The starting design was an 85-residue helical minibinder set against translation initiation factor IF-1 from Clostridioides difficile. Nothing was measured in a lab: structures and outcomes alike came from computational prediction.

Target: MAKKDVIELEGTVSEALPNAMFKVKLENGHEILCHISGKLRMNFIRILEGDKVNVELSPYDLTRGRITWRKK

Starting binder: GIEELEEELQEMIEELEEELEEIEDEEIRRQIRANIDFGISVRDSLRDLRERGESITARERRKVRFARKAFKIIMEKIREYRAAQ

The binder lay with helices 2 and 3 around the target's Pro59–Thr63 loop. From helix 2, Gln31 hydrogen-bonded to that loop, Ala34 and Phe38 rested against target Leu62, and Asp37 hydrogen-bonded to target His30. From helix 3, Phe66 nestled among target Val6, Ile7, Leu57, Ser58, Pro59 and Leu62, while Arg59 and Lys63 formed salt bridges with target Glu27. Each candidate was built on the template, meaning the best design up to that point.

## Candidate 1

At first look, R30N+Q31Y+D37L seemed neutral for predicted binding, and the template stayed. On helix 2, Tyr31 lay against target Asp61 and Thr63 without the glutamine's hydrogen bonds, Leu37 touched target His30 without the aspartate's, and position 30 remained peripheral. New packing, including binder Phe38 against target Ile7, may have offset those losses.

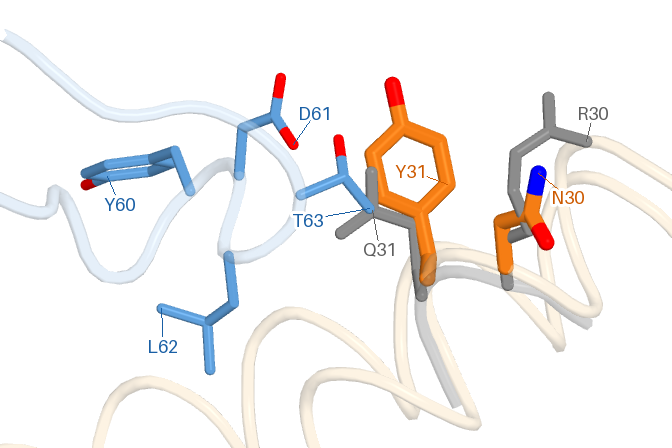
Q31Y and R30N beside target Tyr60 through Thr63, with old side chains gray, new ones orange and target residues blue. Here and below, any dashes link polar atoms that lie close in one sampled model; the description keeps to bonds found in a majority of the models.

## Candidate 2

Carrying I23V+D37A+K69R, the binder was predicted to bind slightly better and became the template. On helix 3, Lys69 had simply leaned on target Asp5 and Pro59; arginine kept the proline contact and made a salt bridge with the aspartate. Ala37 still met target His30, minus the hydrogen bond, and binder loop residue 23 had no steady contact. The charge pair plausibly helped, though it was not tested alone.

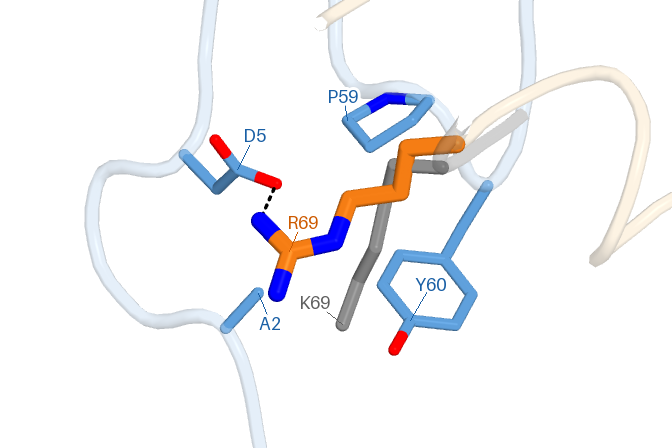
K69R with target Asp5, Pro59 and Tyr60.

## Candidate 3

Consider Q31N+R33E: modelled affinity rose slightly, and both substitutions were carried forward. The shorter Asn31 kept the hydrogen bond to the backbone of target Leu62 and still touched target Thr63, but in this model gave up glutamine's other hydrogen bonds. Binder residue 33, also on helix 2, only grazed target His30 with either charge. These contacts did not explain the gain.

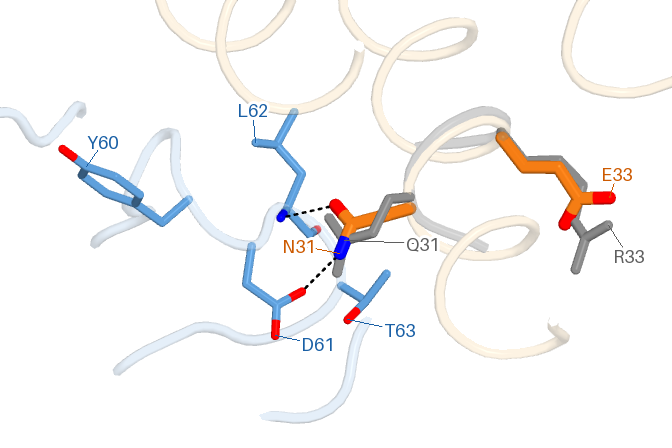
Q31N and R33E near target Asp61, Leu62 and Thr63.

## Candidate 4

For R52A+R59Y, the computed verdict was a slight gain, making this the new template. On helix 3, Tyr59 preserved arginine's hydrogen bond to the backbone of target Glu8 but lost the salt bridge to target Glu27, which suggested that this charge pair was dispensable. Position 52 on helix 2 made no lasting contact. Elsewhere, binder Arg62 settled against target Ile7, and binder Glu27 no longer sat near the similarly charged target Asp61. Neither substitution could be credited separately.

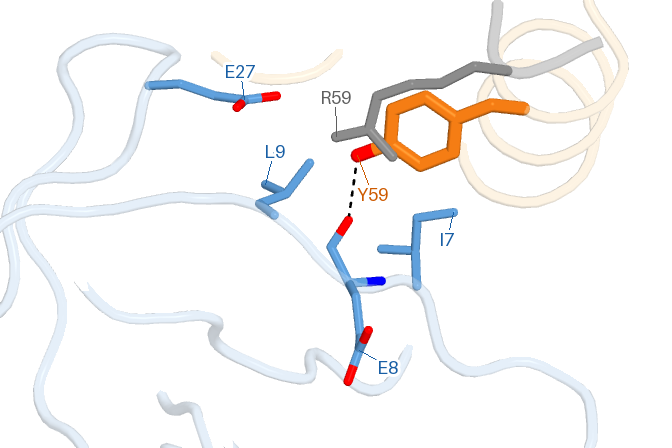
R59Y with target Ile7, Glu8, Leu9 and Glu27.

## Candidate 5

A quick look at M12K+E21A suggested no change in predicted binding, so neither was kept. Both positions lay on helix 1, without steady target contact before or after. Binder Tyr59 picked up a hydrogen bond to target Glu27, while binder Arg62 left target Ile7.

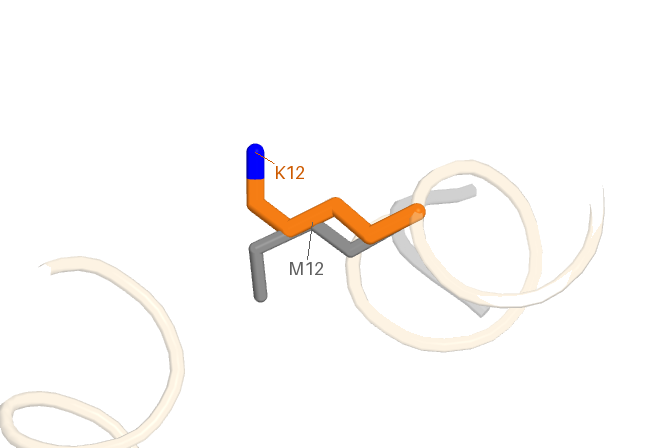
M12K, with no target residue close enough to draw.

## Candidate 6

With A34T+Y59L+A70W, the binder was expected to bind far worse than the template, which was retained. It could no longer be placed reliably, so its new contacts were unknown. Binder Ala34 and Ala70 had both sat against target Leu62, with Ala70 also meeting target Pro59, and a branched threonine or bulky tryptophan may have crowded that loop. Leucine also lacked the hydrogen-bonding hydroxyl of binder Tyr59. Any of the three could have contributed.

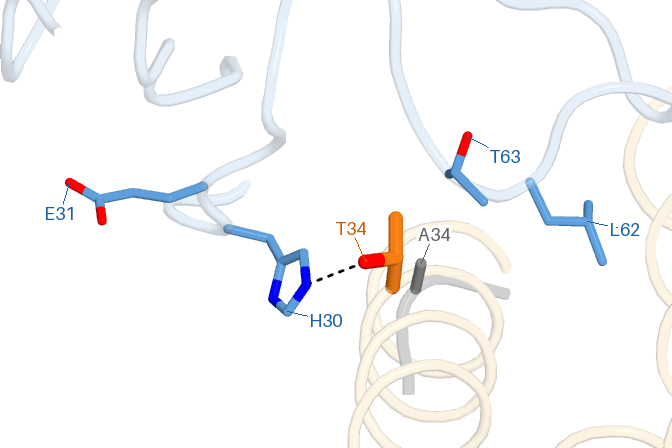
A34T with target His30, Glu31, Leu62 and Thr63.

## Candidate 7

Take N31H+N35F+F66Y: predicted affinity fell relative to the template, and the set was dropped. Tyr66 kept the phenylalanine's neighbours and added a hydrogen bond to the backbone of target Ser58. On helix 2, Phe35 pressed against target Leu62, which asparagine had only brushed, but His31 lost the bond to that leucine's backbone. Binder Phe38 also came away from target Ile7 and Leu62. Perhaps the added bulk displaced packing that mattered more than the new contacts.

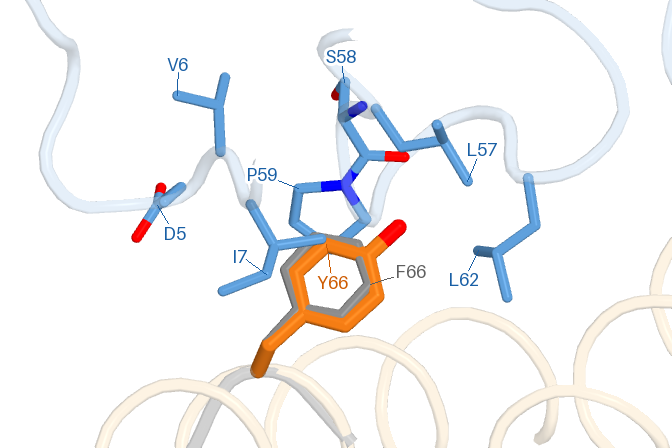
F66Y among target Val6, Ile7, Leu57, Ser58, Pro59 and Leu62.

## Candidate 8

The verdict on F38S+F66S+I73F was a large predicted loss, and the template stood. No dependable binding arrangement emerged. Binder Phe38 had covered target Ile7, Leu9 and Leu62, and binder Phe66 the adjoining nonpolar patch; small, polar serines presumably could not bury that surface. Enlarging binder Ile73, which had rested on target Pro59 and Tyr60, may have added to the damage.

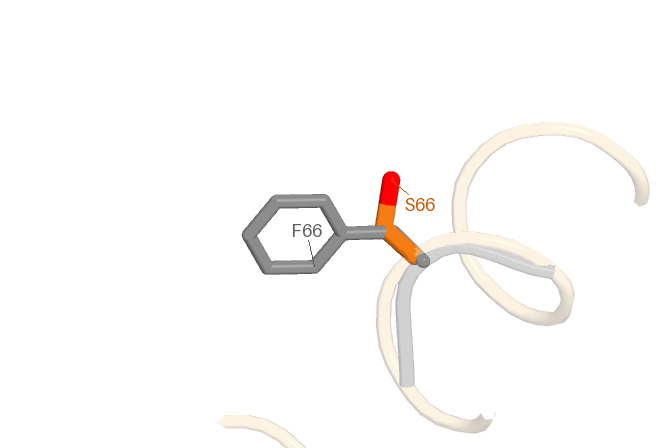
F66S, with the old binder laid onto the new pose and no target residue near enough to draw.

## Candidate 9

On a first pass, N31Q+E33R appeared to leave modelled binding unchanged, and it was not adopted. Gln31 regained its hydrogen bond to target Thr63 and, like the template's asparagine, bonded to target Asp61 and the Leu62 backbone. Arg33 hardly reached target His30. Since this reversed candidate 3 at no evident cost, that earlier small gain deserved caution.

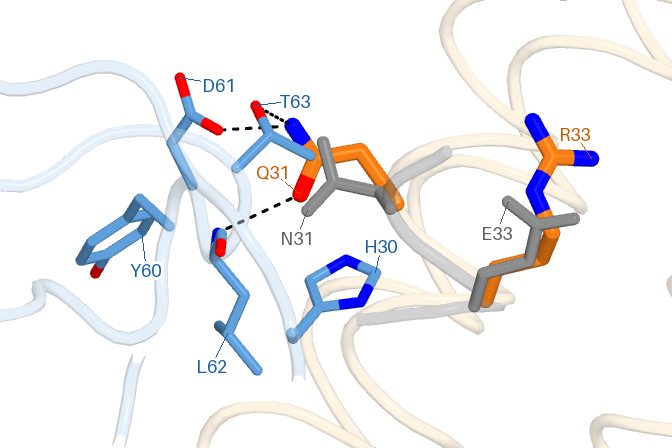
N31Q and E33R with target His30 and Tyr60 through Thr63.

## Candidate 10

Bearing R69K+A70S, the binder was predicted to bind like the template, which stayed in place. This time Lys69 did form a salt bridge with target Asp5, though it lacked arginine's hydrogen bond to target Tyr60. Ser70 fitted against target Pro59 and Leu62 as alanine had. Apparently either positive side chain could serve at 69, and a small hydroxyl was tolerated at 70.

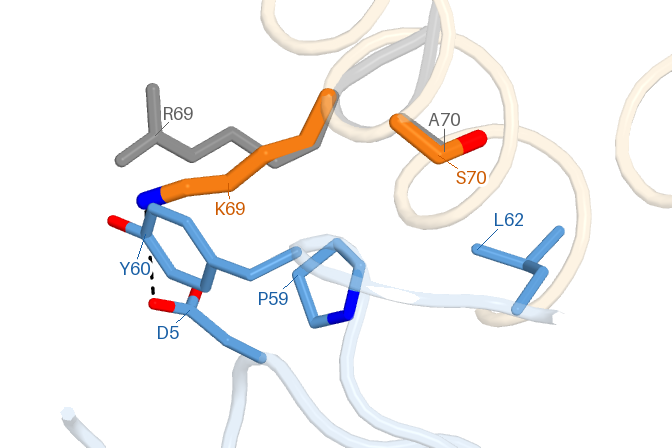
R69K and A70S with target Asp5, Pro59, Tyr60 and Leu62.

## Candidate 11

Consider D25E+N31Q: computed affinity was neither raised nor lowered, and the template was kept. Binder loop residue 25 stayed out of steady contact, and Gln31 again held the backbone of target Leu62. Two like-charge approaches appeared without obvious penalty, binder Glu27 near target Asp61 and binder Arg65 near target Lys3.

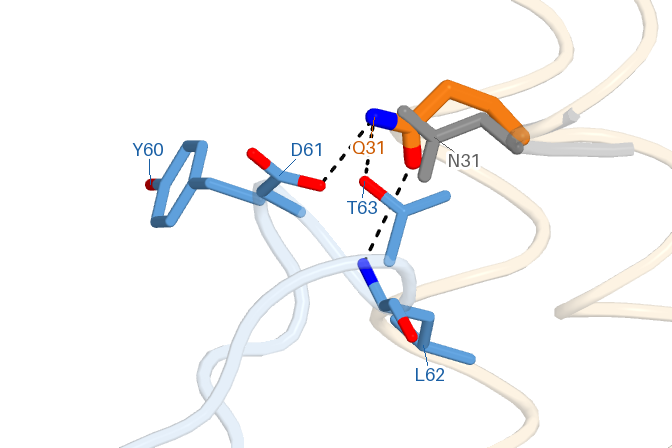
N31Q beside target Tyr60, Asp61, Leu62 and Thr63.

## Candidate 12

R30T+F38V+K63V came out as a large loss in predicted binding and was discarded. Val38 still touched target Leu62 but fell short of target Ile7 and Leu9, which the phenyl ring had reached. On helix 3, Val63 kept lysine's contact with target Ile7. Binder Thr30 moved onto target Thr63, while binder Asn31 lost that contact and its hydrogen bonds to the loop. Thinner hydrophobic cover and the loss of this polar anchor were both plausible causes.

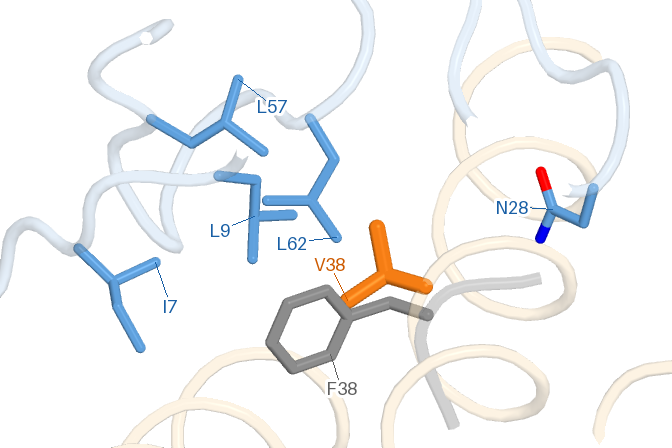
F38V with target Ile7, Leu9, Asn28, Leu57 and Leu62.

## Candidate 13

At a glance, E17R+E60L+I74L seemed to help predicted binding slightly, and it became the template. Neither position 17 on helix 1 nor positions 60 and 74 on helix 3 held any steady target contact, before or after. The only interface change brought binder Glu27 near target Asp61, so the contacts offered no explanation.

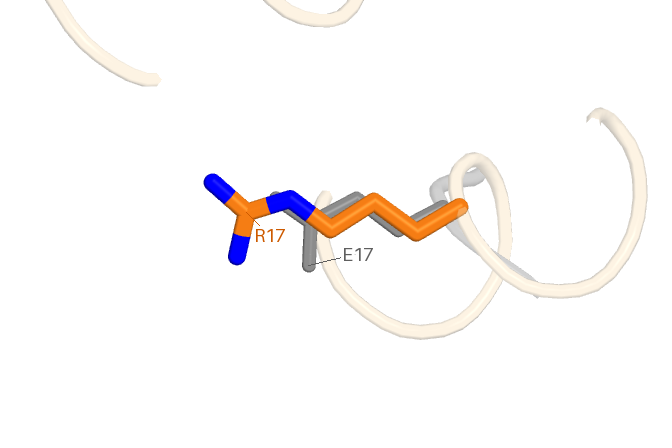
E17R, with no target residue within drawing range.

## Candidate 14

Carrying A37T+F66S, the binder was predicted to bind far worse than the template, and the pair was rejected. Its placement became too uncertain to read contacts from. Binder Ala37 had touched only target His30, whereas Phe66 had spanned the patch from target Val6 and Ile7 to Pro59 and Leu62. Losing the ring was the likelier cause, consistent with candidate 8, although F66S was never tried alone.

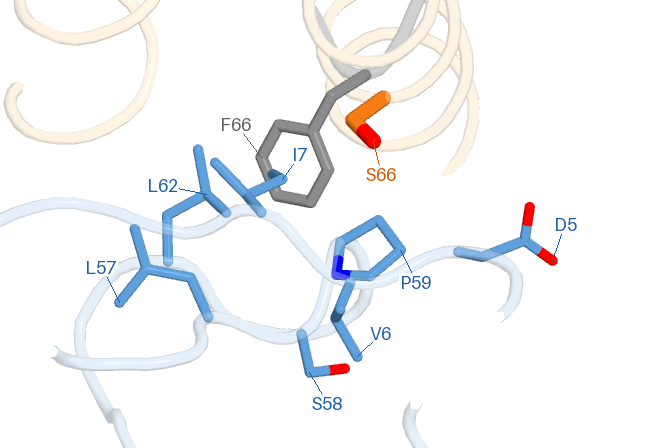
F66S with target Val6, Ile7, Leu57, Ser58, Pro59 and Leu62.

## The resulting design

Candidate 13 was the best overall, carrying E17R+I23V+Q31N+R33E+D37A+R52A+R59Y+E60L+K69R+I74L. Its slight gains added up to predicted binding far better than the start's.

Final binder: GIEELEEELQEMIEELREELEEVEDEEIRRNIEANIAFGISVRDSLRDLREAGESITAYLRRKVRFARRAFKILMEKIREYRAAQ

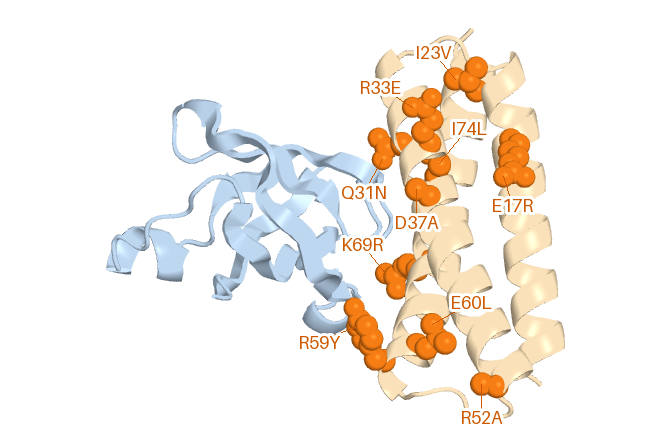
The final complex, with the target pale blue, the binder pale orange and side chains that differ from the start as orange spheres.

## What this target wants

The predictions favored a hydrophobic centre with phenylalanine at binder positions 38 and 66, together covering target Val6, Ile7, Leu9, Leu57, Pro59 and Leu62. Beside it, they favored small residues against target Leu62, alanine at 34 and alanine or serine at 70, with binder Ile73 over target Pro59 and Tyr60.

At the rim, the better-ranked binders had asparagine or glutamine at 31 bonding to the backbone of target Leu62, arginine or lysine at 69 pairing with target Asp5, alanine at 37 against target His30, and tyrosine at 59 reaching the backbone of target Glu8.

The predictions argued against shrinking either central phenylalanine or adding bulk at binder positions 34, 35, 70 and 73, although each of these warnings rested on combined substitutions.